Interviewer: The target is a bacterial ABM domain-containing protein: MAVTLRYVFSIPTAKEGEFTKWLHEEKASLNEQPGLIGGKVYKSIQADSKFNFINVAIWESEEQYRQAYEKHVPRAKARLVELGAEITRGSYQVALEY

The starting design is an antibody Fv: VH: EVQLVESGGGLVQPGGSLRLSCAASGFTVSTYWMHWVRQAPGKGLEWVASIFADDGTTSYADSVKGRFTISADTSKNTAYLQMNSLRAEDTAVYYCAREGNGLDSEIISFGNLDYWGQGTLVTVSS VL: DIQMTQSPSSLSASVGDRVTITCRASQSIYNYLAWYQQKPGKAPKLLIYSASNLQSGVPSRFSGSRSGTDFTLTISSLQPEDFATYYCQQSSGNTFTFGQGTKVEIK

This is the structural model for those sequences.
């Protein structure tokens, strides 16, 4: 069953440029993963937003997502720590479509 | 169930060597940062080394650089600490610890050592 | 290297008291701060991660907070089983640093 993954980032304002560069580097790796249907990263348009980036991605299954991310997150540790990133995540299924 | 079991501690003379093992079960070592943390008798905790076995990245405390080597054998699901040129100040209980990878939580975090072994004692004495 | 200055080094308190332990980092470590409890003869146990988040299975009387480079562990109502030594630990770089520890004794 397809799942929707949500990642919410709080990136210090001074580090947003470095974070965006990292996102472009990670895009190629993510597109190579089995089961990724597609995703978008959104940047907040509100001034002073604490949670300034959101990634929403759709995967064919939870298992494929877990296999991809169990190595991806620890591998990215040095870059994310250097950026001062605060990150939350969750997985979802469609409750309503309109 | 996640478990970490250290072994290989003992009495050794200054200048000697020991190899510590940390056998892991309940999770795959290669998908976590693994750490060694030591505690001298009556003292606080001191981080020693870390490894991410998937890509071989390591880090060491200055006090042990050039003398200690952290490694992992993913086929045995085991991390190791090779300790060479041992000194009296290396006397401590050595803990193996796992760093959480965030997939069991809504909050992705780094550097939190969520599971620890029982420790193994290393005594460096003449 | 990032230094973690933990205070106090020891304290005594009664059951039911509010206990506060602080750590100060020598530079910004963002939220990369964890708190551990260690009882005699045992391995440390993770209490708080990312400065303020309660580890699963840890009682809700424990909480953590951050103000700049100052971090606080609070026990809102001390219980007999909270007799232990507490450590903070930073993870904002390639190396980790622990505070020197705070021994909490129950009167």
């Amino acid at each position: 069953m397809a799942v929707t993954l949500r990642y919410v980032f709080s990136i210090p304002t001074a580090k947003e440029g470095e974070f965006t560069k990292w996102l472009h580097e990670e895009k190629a790796s993510l597109n190579e993963q089995p089961g990724l249907i597609g995703g978008k990263v959104y940047k907040s348009i509100q001034a002073d937003s604490k949670f300034n980036f959101i990634n929403v991605a759709i995967w064919e299954s939870e298992e494929q997502y877990r296999q991809a991310y169990e190595k991806h997150v620890p591998r990215a540790k040095a870059r994310l720590v250097e950026l001062g990133a605060e990150i939350t995540r969750g997985s979802y299924q469609v409750a309503l479509e309109y | 169930e996640v478990q970490l079991v250290e072994s290989g501690g003992g009495l050794v003379q200054p200048g000697g060597s020991l190899r510590l093992s940390c056998a892991a079960s309940g999770f795959t070592v290669s998908t976590y940062w693994m750490h060694w943390v030591r505690q001298a008798p009556g003292k606080g905790l001191e981080w020693v080394a870390s490894i991410f076995a998937d890509d071989g990245t390591t880090s060491y405390a200055d006090s042990v650089k050039g003398r200690f080597t952290i490694s992992a054998d993913t086929s045995k699901n085991t991390a190791y600490l090779q300790m060479n040129s041992l000194r009296a100040e290396d006397t401590a209980v050595y803990y193996c610890a796992r760093e959480g990878n965030g997939l069991d939580s809504e909050i992705i975090s780094f550097g939190n050592l969520d599971y620890w072994g029982q420790g193994t004692l290393v005594t460096v004495s003449s | 290297d990032i230094q973690m200055t933990q205070s106090p080094s020891s304290l005594s308190a009664s059951v039911g008291d509010r206990v506060t332990i602080t750590c100060r980092a020598s530079q910004s470590i963002y939220n990369y701060l964890a708190w551990y409890q260690q009882k005699p003869g045992k391995a440390p146990k993770l209490l708080i991660y990312s400065a303020s988040n309660l580890q699963s299975g840890v009682p809700s009387r424990f909480s953590g907070s951050r103000s700049g480079t100052d971090f606080t562990l609070t026990i809102s109502s001390l219980q007999p089983e909270d007799f232990a030594t507490y450590y903070c630990q930073q993870s904002s770089g390639n190396t980790f640093t622990f505070g020197q520890g705070t021994k909490v004794e129950i009167k």

How does it sit?

Designer: Mainly against a target helix and a nearby strand. Numbering runs sequentially along each chain. Heavy-chain CDR-H1 and CDR-H2 meet the helix around target K71, P74 and R75. CDR-H3 reaches from target K77 to the strand, pairing backbone to backbone with I87 and R89, while light-chain CDR-L1 covers target V81 through E86. All structures and binding effects here are computed, not measured.

Interviewer: The first round is heavy-chain F52I, in CDR-H2. What happens?

Designer: Binding is predicted to stay about the same. Phenylalanine rests against target P74 and R75, whereas isoleucine only grazes P74. Heavy-chain D54 loses its salt bridge to target K71, but CDR-H3 gains helix contacts, which may compensate. The starting design remains the working design.

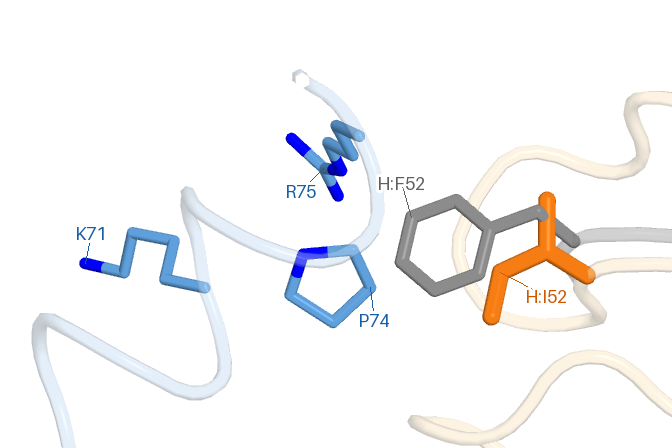
Heavy-chain F52I near target K71, P74 and R75, with the old side chain gray, the new one orange and target residues blue. Only one of the repeated predictions is pictured each time, with dashes for its possible hydrogen bonds; the description keeps to bonds found in a majority of the models.

Interviewer: What about heavy-chain E106Q in CDR-H3 with light-chain F96I in CDR-L3?

Designer: Predicted binding is essentially unchanged, and neither is kept. Heavy-chain 106 bonds to target R89 through its backbone, which glutamine preserves, so the charge seems dispensable. Light-chain 96 gives up only a faint contact with target K77.

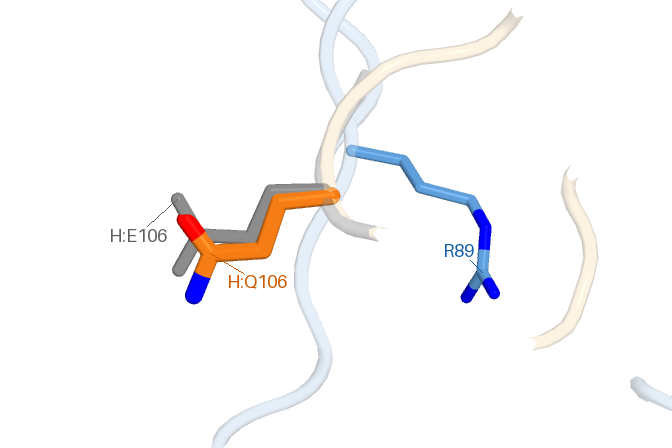
Heavy-chain E106Q beside target R89.

Interviewer: And heavy-chain W33Y, in CDR-H1?

Designer: It is predicted to bind about as well. Tyrosine still lies against target P74 and K77 but lacks tryptophan's hydrogen bond to the P74 backbone, suggesting that aromatic packing matters more than that bond. W33 stays.

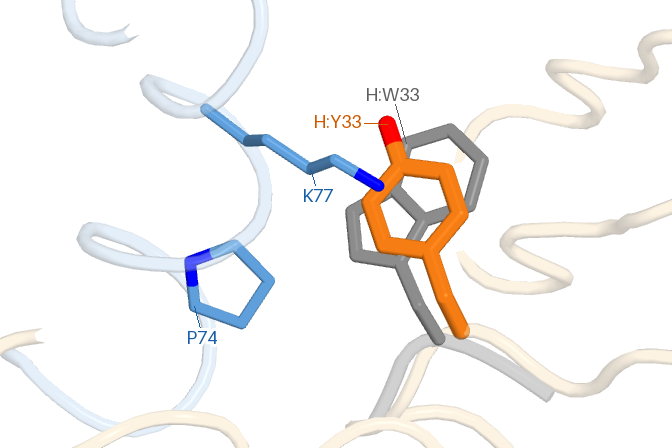
Heavy-chain W33Y with target P74 and K77.

Interviewer: How does heavy-chain T31N, in CDR-H1, fare with heavy-chain E106L?

Designer: The pair is predicted to impair binding severely and is dropped. Originally, T31 leans on target E70 and K71, and E106 pairs with R89. The variant has no reliable modelled placement, so I can't describe its contacts or blame either mutation alone.

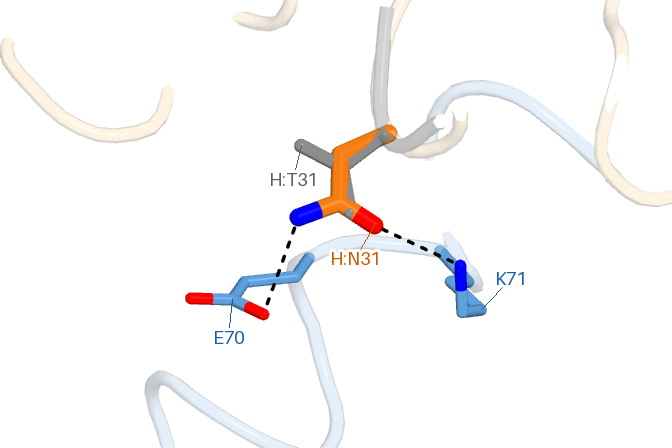
Heavy-chain T31N near target E70 and K71.

Interviewer: What comes of heavy-chain H35R, by CDR-H1, plus heavy-chain F52H?

Designer: That variant is predicted to bind worse, so it is set aside. H35 just brushes target K77, and arginine puts a positive charge near that lysine, a plausible source of repulsion. Histidine at 52 keeps target P74 but loses R75, and heavy-chain D54 loses its salt bridges to K71 and R75. Either mutation could be responsible.

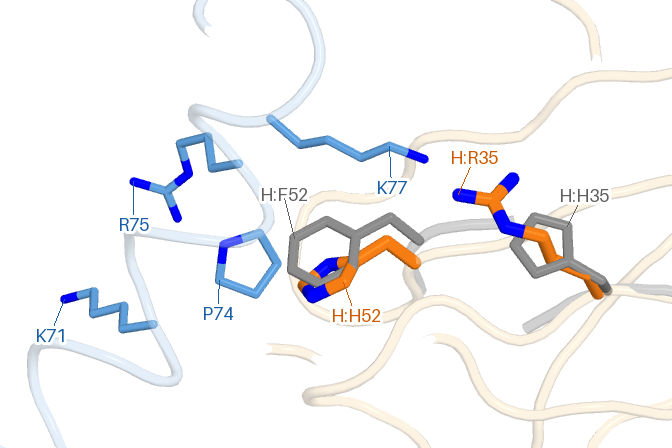
Heavy-chain F52H and H35R with target K71, P74, R75 and K77.

Interviewer: What does heavy-chain I108L do in CDR-H3?

Designer: It makes little difference to predicted binding. Leucine retains isoleucine's contacts with target Y7, I87 and R89, including the backbone pairing with I87, and adds V73. The site seems to accept either hydrophobic shape, and I108 remains.

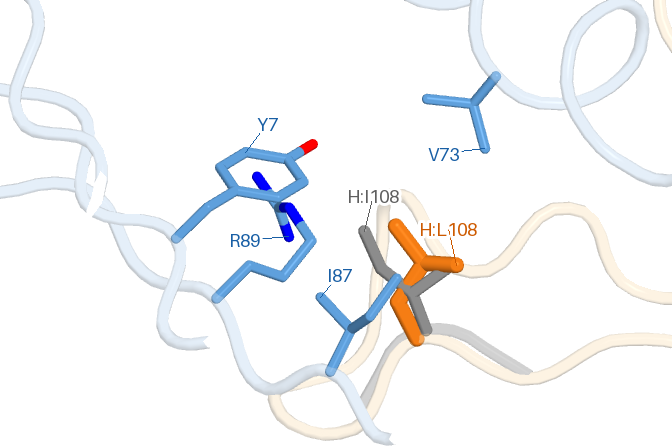
Heavy-chain I108L among target Y7, V73, I87 and R89.

Interviewer: And heavy-chain G102Q with E106I, both in CDR-H3?

Designer: This variant is predicted to bind far worse, and is discarded. G102 sits at the fringe of target R89, the backbone partner of E106. Replacing a flexible glycine or adding a branched side chain could disturb the loop, but the variant's placement is too uncertain to tell.

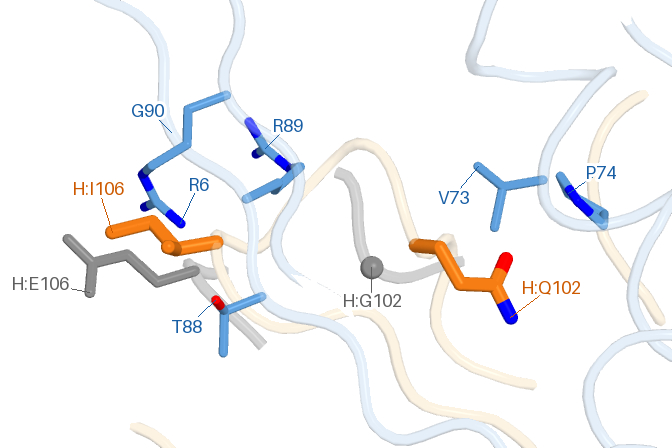
Heavy-chain E106I and G102Q, laid onto the earlier design's pose, near target V73, P74, T88 and R89.

Interviewer: What about heavy-chain F52L?

Designer: It is predicted to improve binding greatly and becomes the working design. Like phenylalanine, leucine contacts both target P74 and R75, which neither isoleucine nor histidine manages. Its shape may suit the proline ring and arginine's hydrocarbon stem better. Still, the contacts don't explain so large a gain, and heavy-chain D54 even loses its packing against target K71.

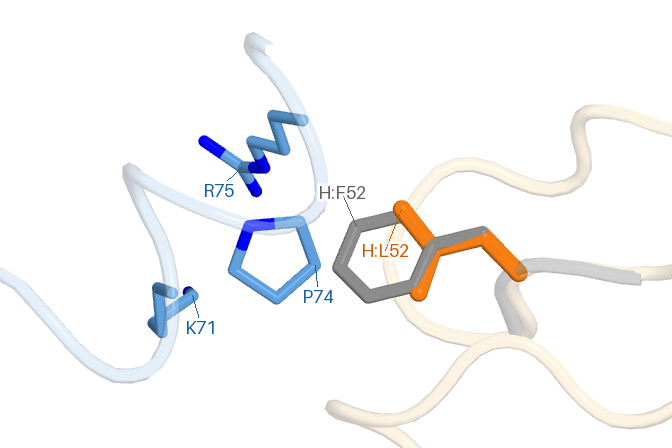
Heavy-chain F52L near target K71, P74 and R75.

Interviewer: How does heavy-chain L103F, in CDR-H3, compare with that?

Designer: Predicted binding is about level, so it isn't adopted here. Leucine touches target Y69 and E70, with backbone hydrogen bonds to R66 and R89. The larger ring lies against Y65, R66, Y69 and R89, and the backbone bonds now go to Y69 and R89. Broader contact brings no evident benefit.

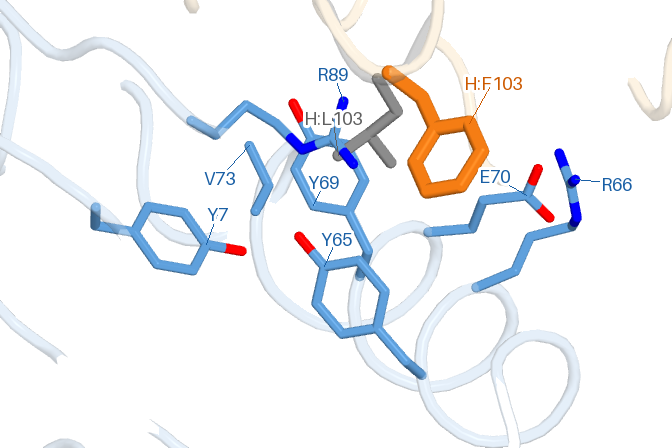
Heavy-chain L103F among target Y65, R66, Y69, E70 and R89.

Interviewer: Then heavy-chain E99I with E106S, both in CDR-H3?

Designer: Together they are predicted to impair binding sharply, and neither is retained. Isoleucine cannot form E99's salt bridge with target K77 and hardly reaches it, while serine preserves the backbone pairing with R89. Light-chain N31 also loses its hydrogen bond to target E86. The missing salt bridge is the likeliest cause, though this round doesn't isolate it.

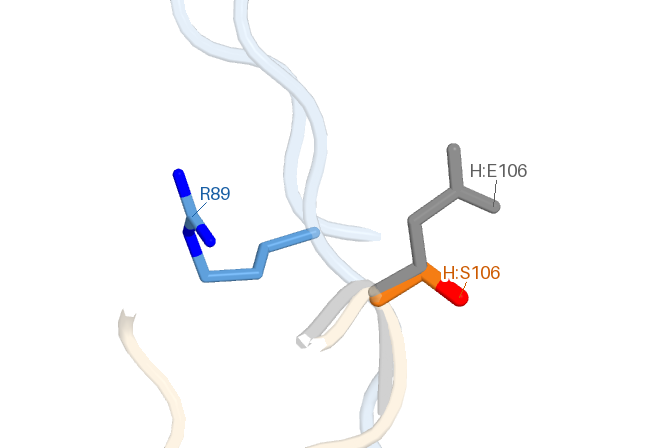
Heavy-chain E106S beside target R89.

Interviewer: What if heavy-chain L103F comes with light-chain Y32F, in CDR-L1?

Designer: The combination is predicted to bind better, and both enter the working design. Heavy-chain F103 again meets target Y65, R66 and Y69, while heavy-chain D104 loses a salt bridge to R66. Light-chain F32 stays against target V81 and G84 but gives up tyrosine's hydrogen bonds to the L80 and A85 backbone. Since L103F alone is neutral, Y32F appears to make the difference, by itself or in concert. Perhaps burying the hydroxyl costs more than its bonds repay.

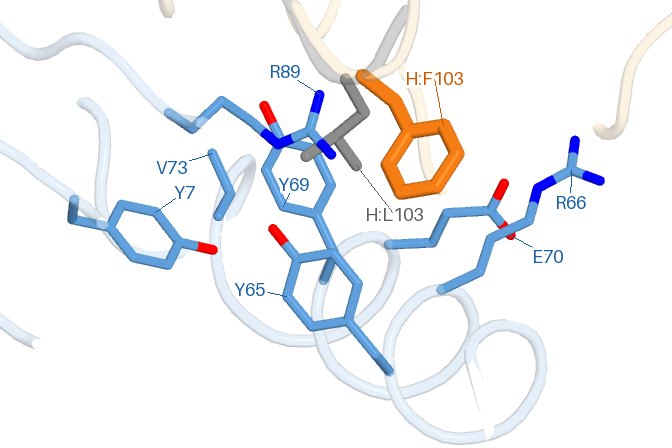
Heavy-chain L103F with target Y65, R66, Y69, E70 and R89.

Interviewer: And heavy-chain G102V with S105N, in CDR-H3?

Designer: These are predicted to impair binding badly, so the working design stands. Valine loses glycine's slight contacts with target Y69 and R89, and asparagine loses serine's backbone hydrogen bond to R89. Heavy-chain N101 and F103 also lose their backbone bonds to target Y69. That suggests a distorted loop, though either mutation could cause it.

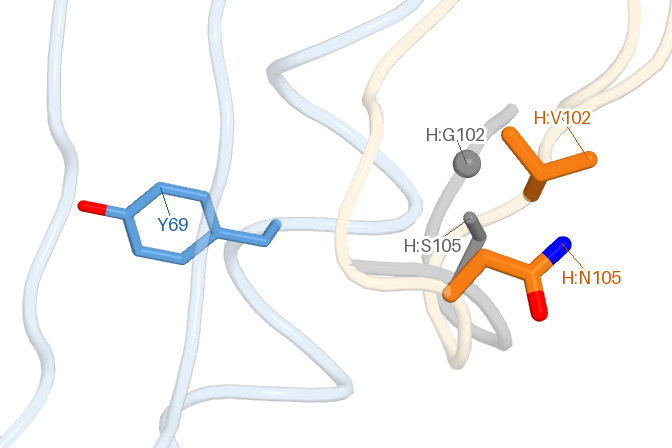
Heavy-chain G102V and S105N near target Y69.

Interviewer: What happens with light-chain S91V and F96L, in CDR-L3?

Designer: They are predicted to improve binding, and both are carried forward. Serine skims target V81, and valine skims both V81 and K77. Leucine, like phenylalanine, only grazes K77. Such slight contacts don't account for the gain. The pair might support CDR-H3 better, but that is conjecture, and neither earns separate credit.

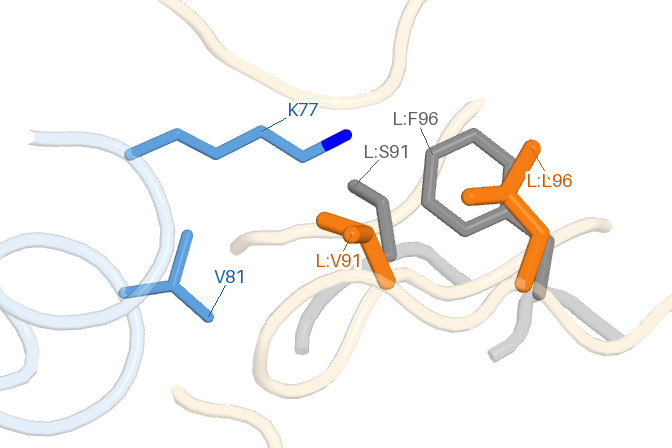
Light-chain S91V and F96L near target K77 and V81.

Interviewer: What about heavy-chain D54E, in CDR-H2?

Designer: No real change in binding is predicted, and D54 stays. The longer glutamate loses aspartate's salt bridge to target R75 and merely brushes K71, so that bridge seems to contribute little.

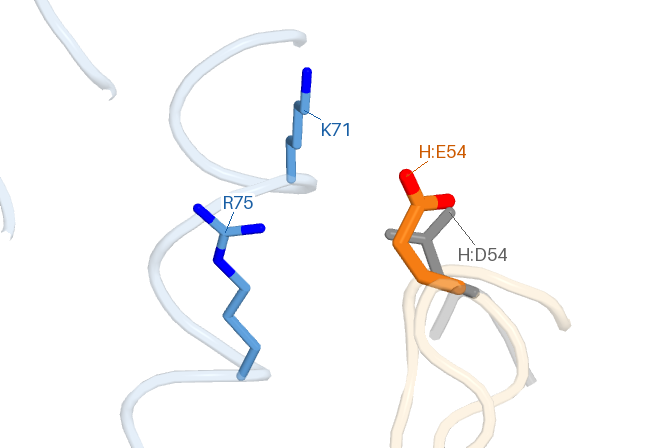
Heavy-chain D54E near target K71 and R75.

Interviewer: And light-chain Y30M with F32H, in CDR-L1?

Designer: The pair is predicted to bind worse and is left out. Methionine keeps target G84 but loses tyrosine's contact with P12. The more polar histidine keeps target V81 but loses G84. Broad rings may cover this nonpolar patch better, though the two effects can't be separated.

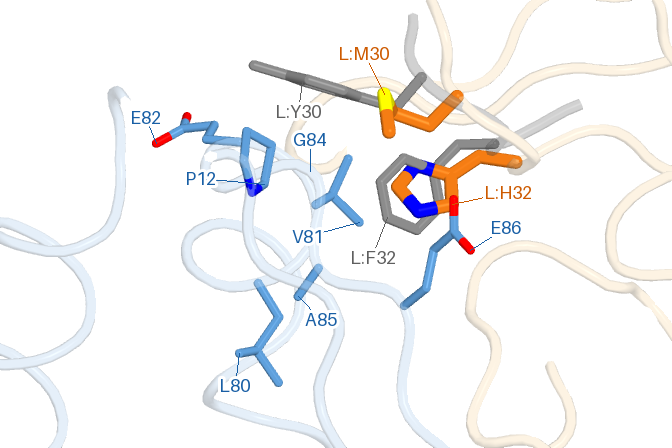
Light-chain Y30M and F32H near target P12, V81 and G84.

Interviewer: Which design comes out best overall?

Designer: The one with heavy-chain F52L and L103F and light-chain Y32F, S91V and F96L. It is predicted to bind far better than the start, with a confidently modelled interface.

Its sequence is: VH: EVQLVESGGGLVQPGGSLRLSCAASGFTVSTYWMHWVRQAPGKGLEWVASILADDGTTSYADSVKGRFTISADTSKNTAYLQMNSLRAEDTAVYYCAREGNGFDSEIISFGNLDYWGQGTLVTVSS VL: DIQMTQSPSSLSASVGDRVTITCRASQSIYNFLAWYQQKPGKAPKLLIYSASNLQSGVPSRFSGSRSGTDFTLTISSLQPEDFATYYCQQVSGNTLTFGQGTKVEIK

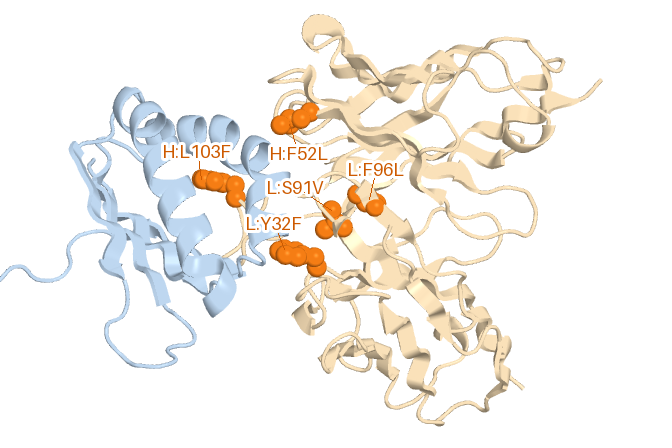
The whole final complex, with the target pale blue, the binder pale orange and side chains that differ from the start as orange spheres.

Interviewer: So what does this target want from a binder?

Designer: On the helix, the predictions favor leucine at heavy-chain 52 against target P74 and R75, an aromatic at heavy-chain 33, and an acid at heavy-chain 99 facing target K77. They favor a CDR-H3 that keeps its backbone bonds to target Y69, I87 and R89, with leucine or phenylalanine at 103 and isoleucine or leucine at 108. Heavy-chain F110 covers target V73, K77, L80 and V81, though it is never varied. The favored light-chain residues are Y30 and F32 over target P12, V81 and G84, with V91 and L96 together at the rim.

The cautions all come from paired mutations, so they are less certain. The predictions disfavor positive charge near target K77, losing that lysine's acidic partner, and trading away the CDR-L1 rings. They also disfavor replacing heavy-chain G102 or S105, or putting leucine, isoleucine or serine at heavy-chain 106, where glutamine is tolerated.